Engineer: The target is a LysR family transcriptional regulator from Hyphomicrobiales, possibly one domain of it.

Target sequence: MAALVQTLAVAEHLNFRHAANALGIAQSSVSARVKALEEDLGILLFERHARGVRLTEAGRHFIEQVATGIDQLDHAVRTAGMAGCASASMP

Starting binder: SSKRKEKRYRALQREFRDLIEEFFDRAIEAIRESSDSDDAPDVIREIAEALVEAGRHFDELLEEFFRRN

Predicted starting complex, target first:
């Protein structure tokens, strides 16, 4: 399971346990992979508290940019699925 | 260390590239299942251009965060 996918799940749930459950892996594994990503990026993506997590300012920016790229990829797949139904006369 | 950071940077680049390749494969399968072959080359080109743009976006993002240090 890629560190990127695990980080996106934490950003969606704002809870390491819920993200780990959604991914079907141990919470400690998700926490360790996210921490490793933060160390490699040289920033904190999340603020960890006893009750849960919040995105940092840098974390929000990173996640938003990743989500934008994912949306572009999702859009491309949806367009491909519609190509046979809606003629694509493009320049 | 900078050697470990470079290794992680390349690993993250591969994660993004693998994701892009997965979406490309899914898009091609969707075209084949919809079966309008007259438009397929143009649609494939448009999809490839969109995937390249997403790849450039991810590369710029990683450079932004890794270059800081």
């Amino acid at each position: 399971m890629a560190a990127l996918v695990q980080t996106l799940a934490v950003a969606e749930h704002l809870n390491f346990r819920h993200a780990a459950n959604a991914l079907g892996i141990a919470q400690s594994s998700v926490s360790a992979r996210v921490k490793a990503l933060e160390e490699d990026l040289g920033i904190l993506l999340f603020e960890r508290h006893a009750r849960g997590v919040r995105l940092t300012e840098a974390g929000r920016h990173f996640i938003e940019q990743v989500a934008t790229g994912i949306d572009q990829l999702d859009h491309a797949v949806r367009t491909a699925g519609m190509a046979g139904c809606a003629s694509a006369s493009m320049p | 260390s900078s050697k470990r950071k470079e290794k992680r940077y390349r690993a993250l680049q591969r994660e993004f590239r693998d994701l892009i390749e997965e979406f490309f494969d899914r898009a091609i399968e969707a075209i084949r299942e919809s079966s309008d072959s007259d438009d397929a080359p143009d649609v494939i080109r448009e999809i490839a251009e969109a995937l390249v743009e997403a790849g450039r976006h991810f590369d710029e993002l990683l450079e932004e965060f890794f270059r800081r240090n």

Analyst: Structures and outcomes alike are computed, not measured: every effect reported here rests on an interface score from a structure prediction model.

Engineer: Trial 1 is K5Y/L12H, both in the binder's helix 1. Lysine becomes aromatic, and a nonpolar leucine becomes a polar histidine. How does it compare with the parent, the best design so far?

Analyst: It ranks worse, so the parent stays. Leu12 packs against the target's Leu37, while Lys5 has no steady contact. The model doesn't place either new side chain reliably. A polar His12 probably suits nonpolar Leu37 less well, though K5Y may share the blame.

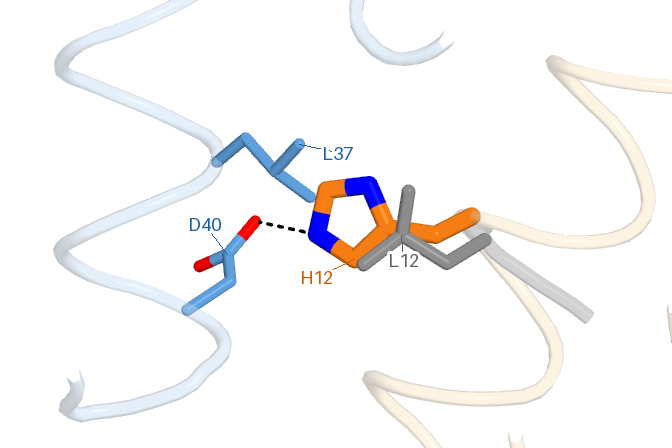
Close-up of L12H, with the old side chain in gray, the new one in orange and the target's Leu37 and Asp40 in blue. Throughout, dashed lines are the polar contacts of just the one model drawn; the text goes by what most predictions agree on, which may be fewer bonds.

Engineer: Trial 2 is R8N/F23L in helix 1, plus N69Q in the loop at the end of the chain. What happens?

Analyst: Predicted binding is weaker, and the parent is kept. Arg8 packs on the target's Asp40 and forms a salt bridge with it; Phe23 packs on Leu73, Asp74 and Val77; Asn69 only grazes Leu41 and Gly42. The variant's own contacts can't be read with confidence. Neutral Asn8 can't keep the salt bridge, which is a likely part of the cost, but the three substitutions aren't separated.

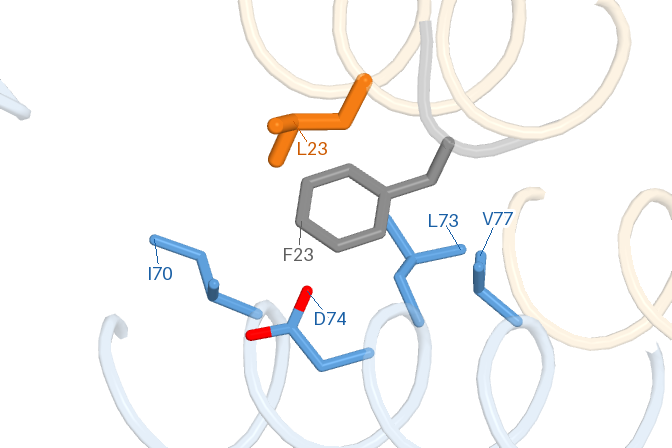
Close-up of F23L with the target's Ile70, Leu73, Asp74 and Val77.

Engineer: Trial 3 is R8L/F23K/I31F, all in helix 1. Position 8 becomes nonpolar, position 23 charged and position 31 aromatic. Does that rank higher or lower?

Analyst: Lower, so nothing carries forward. The parent's Arg8 pairs with Asp40, Phe23 covers Leu73, Asp74 and Val77, and Ile31 packs on Ala80. No dependable position emerges for the replacements. Charged Lys23 is probably a poor substitute for Phe beside Leu73 and Val77, but the trial can't isolate it.

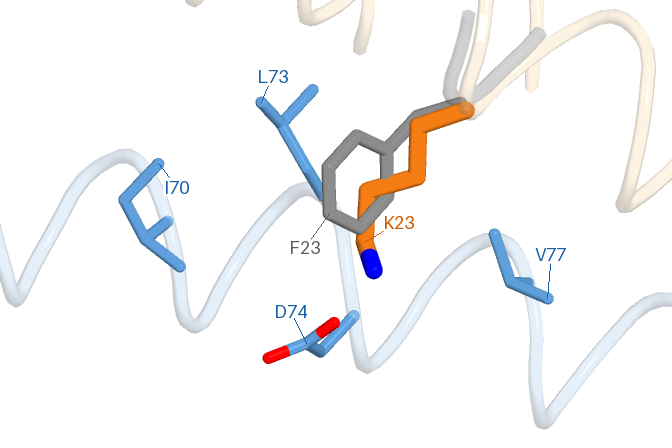
Close-up of F23K, the variant laid onto the earlier design's pose, with the target's Ile70, Leu73, Asp74 and Val77.

Engineer: Trial 4 is a single substitution, R26E, in helix 1. It turns a positive charge into a negative one. What is the effect?

Analyst: It is predicted to impair binding, and Arg26 stays. In the parent, Arg26 packs on the target's Val77; where Glu26 would settle is uncertain. The charge reversal may matter, but a contact with nonpolar Val77 doesn't explain why.

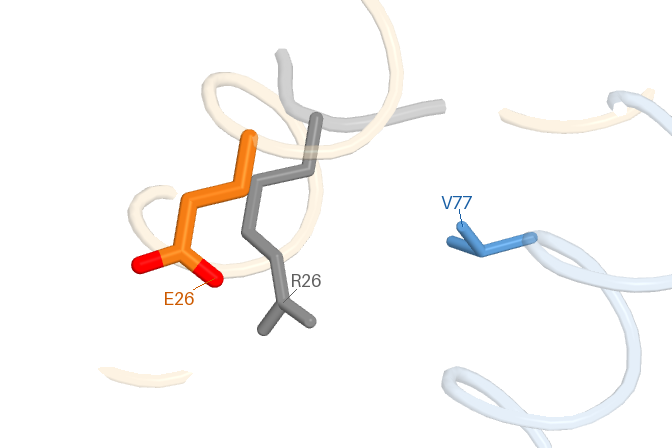
Close-up of R26E with the target's Val77.

Engineer: Trial 5 is F65H, alone, near the end of helix 2. One ring replaces another, but the new one is polar. Is that enough?

Analyst: No, it ranks worse, and the parent keeps Phe65. That side chain packs on the target's Leu41, Ile43, His61 and Phe62, a mostly nonpolar group. The histidine has no trustworthy modelled placement. Its polarity is the likely drawback there.

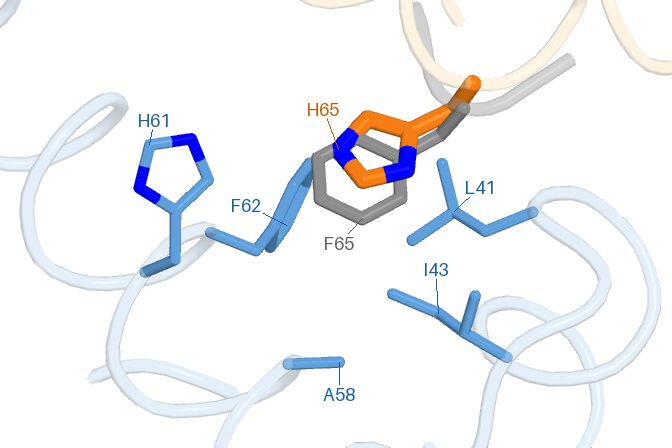
Close-up of F65H with the target's Leu41, Ile43, Ala58, His61 and Phe62.

Engineer: Trial 6 is A11R/E15Q/A30L, all in helix 1. It adds a positive charge, neutralizes a negative one and enlarges a small nonpolar residue. Where does it rank?

Analyst: Better, and all three substitutions join the parent. Ala11 had no steady contact; Arg11 forms a salt bridge with the target's Asp40. Arg8 gives up its own salt bridge there but hydrogen-bonds to Asp40's backbone. Glu15 had packed on Ala2 and Leu4 and hydrogen-bonded to the backbone of Ala3 and Leu4; Gln15 keeps only a light touch on Ala3 and Leu4. Position 30 moves from Ala80 to Gly81, and Leu12 from Leu37 to Asp40 and Leu41. Phe66 no longer packs on Asp40. The new pairing of opposite charges plausibly helps, but no substitution can claim the gain alone.

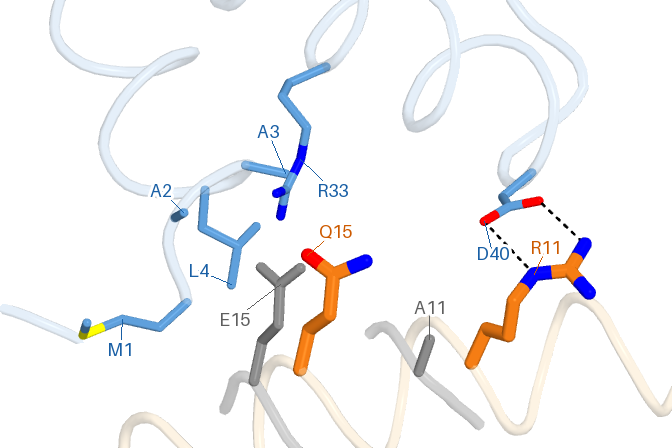
Close-up of E15Q and A11R with the target's Met1, Ala2, Ala3, Leu4, Arg33 and Asp40.

Engineer: Trial 7 returns to position 65 with F65A, alone. This residue is nonpolar but small. How does it do?

Analyst: It ranks far worse, so Phe65 remains. The parent's Phe65 packs on Ile43, His61 and Phe62, and the model is unsure of the variant's arrangement. Alanine is probably too small to fill that space. Together with F65H, this suggests the position needs both bulk and nonpolar character.

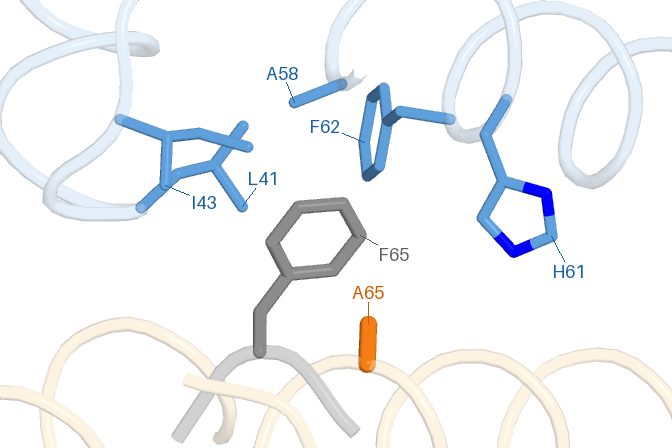
Close-up of F65A with the target's Leu41, Ile43, Ala58, His61 and Phe62.

Engineer: Trial 8 is R8Y in helix 1 with L51A/A54V in helix 2. What do the predictions say?

Analyst: Predicted binding is much weaker, and the parent is unchanged. Arg8 packs on Asp40 and hydrogen-bonds to its backbone, Ala54 packs on Leu73, and Leu51 only brushes Leu73. None of the new side chains has a clear modelled position. Tyrosine, like the asparagine and leucine tried earlier, lacks arginine's positive charge near Asp40. That may contribute, but the other two changes cloud the reading.

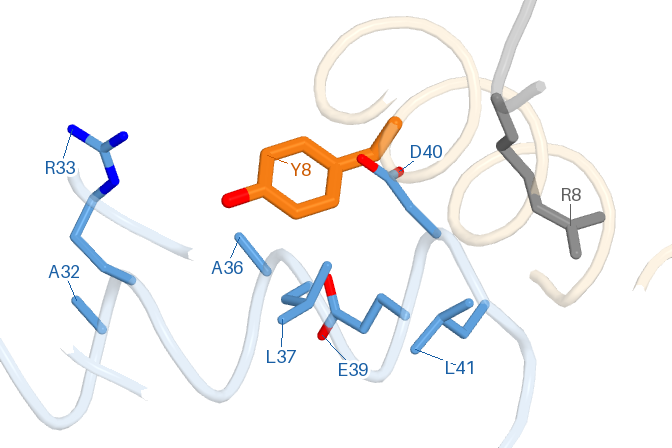
Close-up of R8Y, the variant laid onto the earlier design's pose, with the target's Ala32, Arg33, Ala36, Leu37, Glu39, Asp40 and Leu41.

Engineer: Trial 9 is F16M in helix 1 with E64F in helix 2. One aromatic ring goes and another arrives. Does the trade work?

Analyst: It is predicted to impair binding severely, and neither change is kept. Phe16 packs on the target's Leu4, Phe62 and Val66, and Glu64 hydrogen-bonds to His61. Contacts for Met16 and Phe64 remain unresolved. Phe64 can't offer glutamate's charged group to His61, a probable loss, while the share due to F16M is unknown.

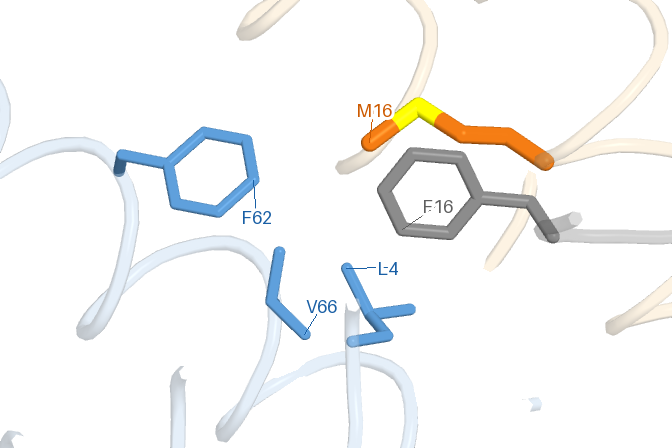
Close-up of F16M with the target's Leu4, Phe62 and Val66.

Engineer: Trial 10 is H57Q/E64L, both in helix 2. Position 57 stays polar, while position 64 becomes nonpolar. What is the result?

Analyst: It ranks far lower, leaving the parent as it was. His57 packs on Gln65 and Thr68 and hydrogen-bonds to Gln65, including its backbone; Glu64 hydrogen-bonds to His61. The replacements' contacts are too uncertain to interpret. Leu64, like Phe64, lacks the polar group for His61, which may be part of the problem. H57Q isn't tested apart from it.

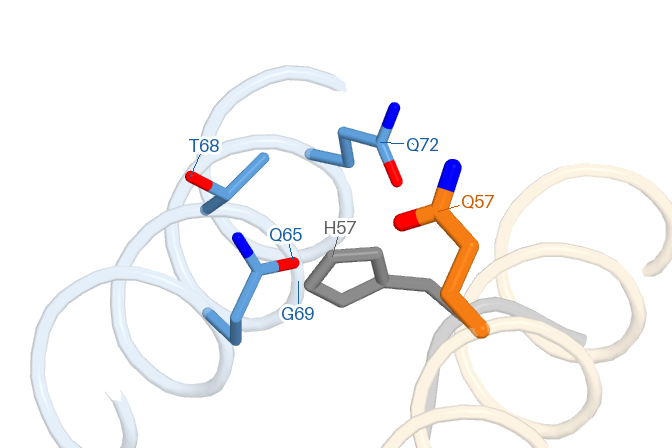
Close-up of H57Q with the target's Gln65, Thr68, Gly69 and Gln72.

Engineer: Trial 11 is F23M in helix 1 with S34E in the loop after it. Methionine is long and nonpolar, but has no ring. How does the pair fare?

Analyst: Much worse than the parent, which is retained. Phe23 packs on Leu73, Asp74 and Val77, and Ser34 packs on Gly84. Neither substitute is positioned convincingly. Leucine, lysine and methionine at position 23 all lack the aromatic ring, so that ring may matter, though each came with other changes.

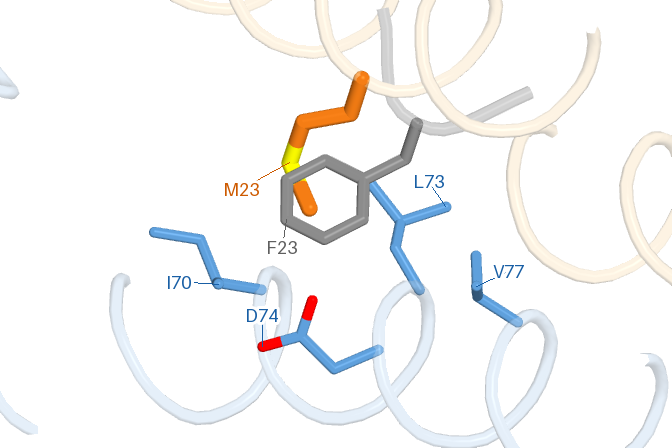
Close-up of F23M with the target's Ile70, Leu73, Asp74 and Val77.

Engineer: Trial 12 is V43A/E53A in helix 2. Both side chains become a small alanine. What is the effect?

Analyst: It ranks far better, and both alanines enter the parent. Oddly, contacts are lost: Val43 had packed on Ala80 and Glu53 had lightly touched Gln72, while neither alanine touches the target steadily. The contacts therefore don't explain the gain, and the two changes can't be credited separately.

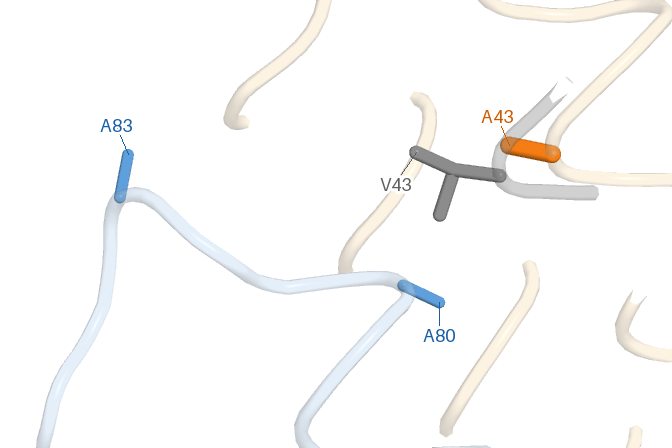
Close-up of V43A with the target's Ala80 and Ala83.

Engineer: Trial 13 is D36G in the loop with F58L in helix 2. Where does it land?

Analyst: Far below the parent, so both are dropped. Asp36 has no steady contact at this stage, whereas Phe58 packs on Val66 and Gly69. The variant's interface isn't modelled with confidence. Leucine lacks Phe58's ring, a possible cause, but D36G may also weigh in.

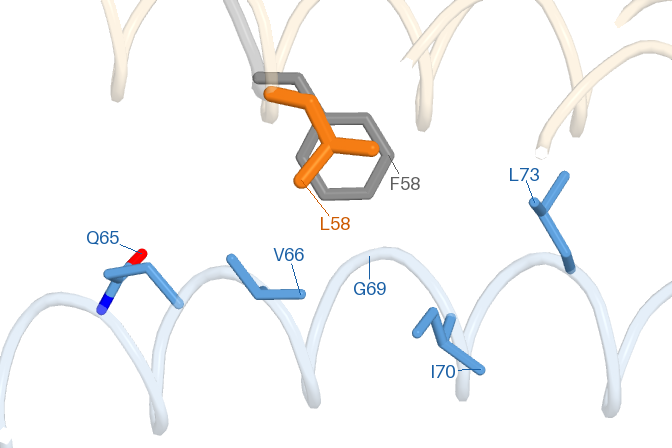
Close-up of F58L with the target's Gln65, Val66, Gly69, Ile70 and Leu73.

Engineer: Trial 14 is F58L/L61F, both in helix 2. The ring in effect moves from one position to the other. Is that tolerated?

Analyst: No, predicted binding is far weaker, and the parent stands. Phe58 packs on Val66 and Gly69, Leu61 on Phe62 and Gln65. How the swapped pair would sit is unclear. The two positions may not be interchangeable in size and shape, but this trial doesn't say which change costs more.

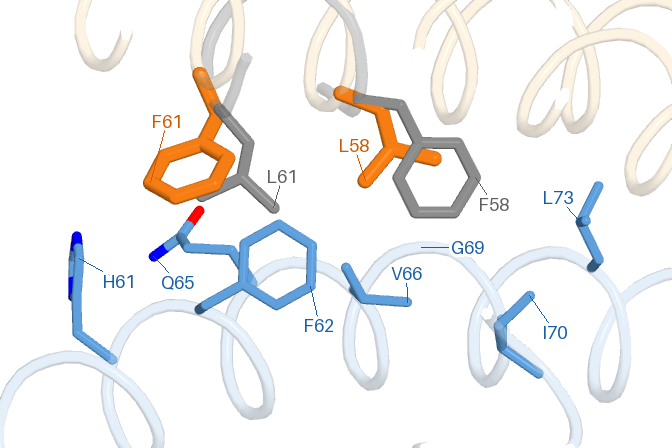
Close-up of L61F and F58L with the target's His61, Phe62, Gln65, Val66, Gly69, Ile70 and Leu73.

Engineer: Trial 15 is L61F by itself. What does it show?

Analyst: On its own it ranks far worse, so Leu61 stays. The parent's leucine packs on Phe62 and Gln65; the phenylalanine finds no settled place in the model. Its larger ring is probably too bulky here.

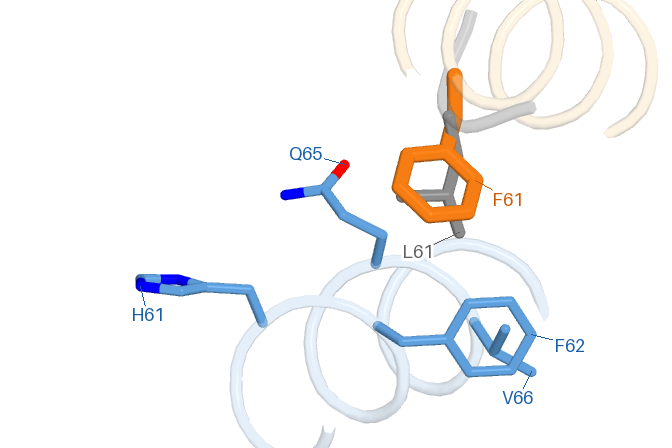
Close-up of L61F with the target's His61, Phe62, Gln65 and Val66.

Engineer: Trial 16 is I31L in helix 1 with S37R/I47A in helix 2. How does it rank?

Analyst: Far worse, with no change to the parent. Ile31 packs on Ala80 and Ile47 on Ala76, while Ser37 has no steady contact. The new contacts can't be assigned. Ala47 offers less nonpolar surface than isoleucine, perhaps part of the loss, but the three changes are entangled.

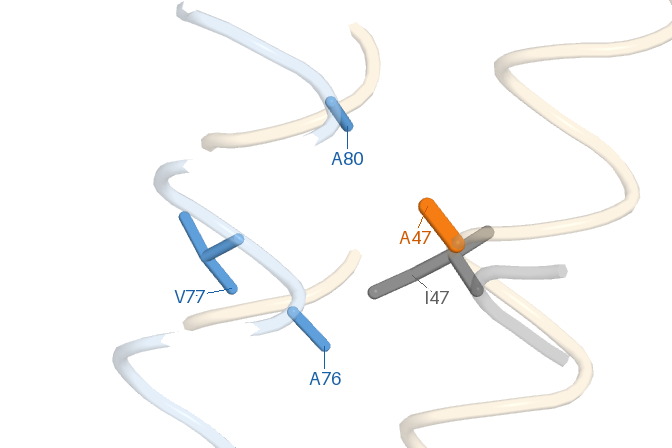
Close-up of I47A with the target's Ala76, Val77 and Ala80.

Engineer: Trial 17 is I47A/A54G/L61F, all in helix 2. What is the outcome?

Analyst: It is predicted to impair binding badly, and the parent remains. Ile47 packs on Ala76, Ala54 on Leu73, and Leu61 on Phe62 and Gln65. The model commits to no position for the replacements. L61F is costly alone and probably contributes here; what the other two add is unknown.

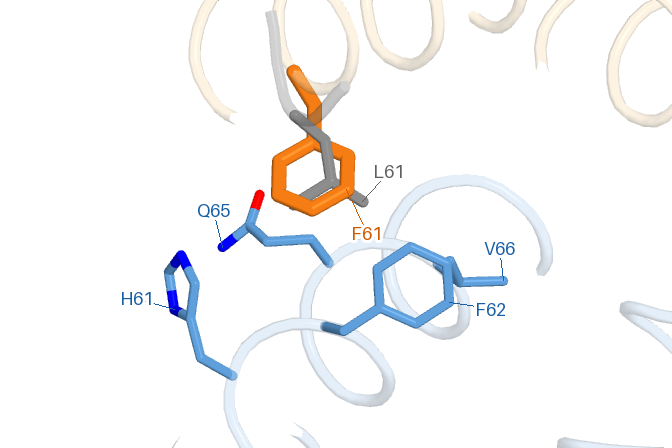
Close-up of L61F with the target's His61, Phe62, Gln65 and Val66.

Engineer: Trial 18 is L12V, alone, in helix 1. It is a smaller side chain, still nonpolar. Does it help?

Analyst: Yes, it ranks better and becomes the new parent. Leu12 packed on Asp40 and Leu41; Val12 keeps both and adds Leu37. Elsewhere, Gln15 gains a hydrogen bond to Ala3's backbone, Phe65 packs on Ala58 and Phe66 on Asp40. Valine's smaller size probably fits this spot better.

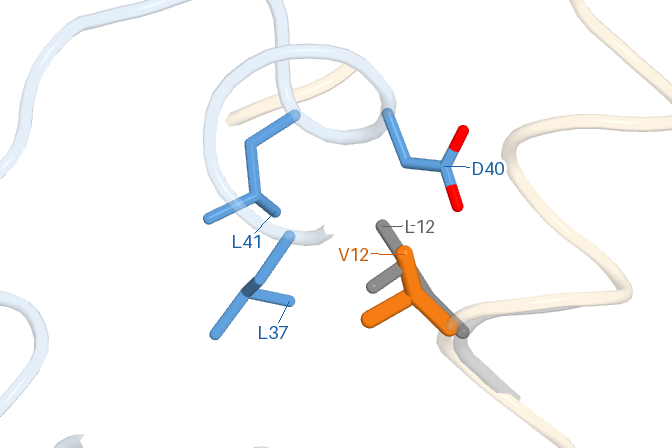
Close-up of L12V with the target's Leu37, Asp40 and Leu41.

Engineer: Which design is best overall?

Analyst: This last one, with A11R/E15Q/A30L/V43A/E53A/L12V. It ranks far better than the starting binder.

Final binder: SSKRKEKRYRRVQRQFRDLIEEFFDRAIELIRESSDSDDAPDAIREIAEALVAAGRHFDELLEEFFRRN

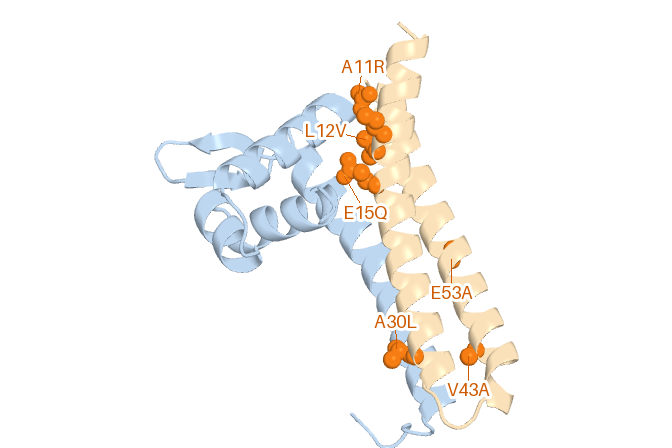
The whole final complex, with the target in pale blue, the binder in pale orange and the side chains that differ from the start as orange spheres.

Engineer: What does this target want from a binder?

Analyst: The predictions favor two helices carrying a nonpolar core with polar contacts around it. The clearest lessons come from single substitutions. Position 65 wants a large nonpolar ring against Ile43, Ala58, His61 and Phe62; histidine and alanine both fall short. Position 61 wants leucine, not phenylalanine, beside Phe62 and Gln65. Position 12 favors compact, nonpolar valine near Leu37, Asp40 and Leu41. Position 26 disfavors glutamate.

Other lessons are tentative, because the changes came together. Phenylalanine seems best kept at 16, 23 and 58, and isoleucine at 47. Arginines at 8 and 11 suit acidic Asp40, and Glu64 and His57 appear worth keeping for their hydrogen bonds to His61 and Gln65. Ala54, against Leu73, has no successful replacement, larger or smaller. Alanines at 43 and 53 are favored as a pair, for reasons the contacts don't reveal.

What to avoid, then, is polar or undersized side chains in the core, extra bulk at position 61, and the loss of positive charge facing Asp40.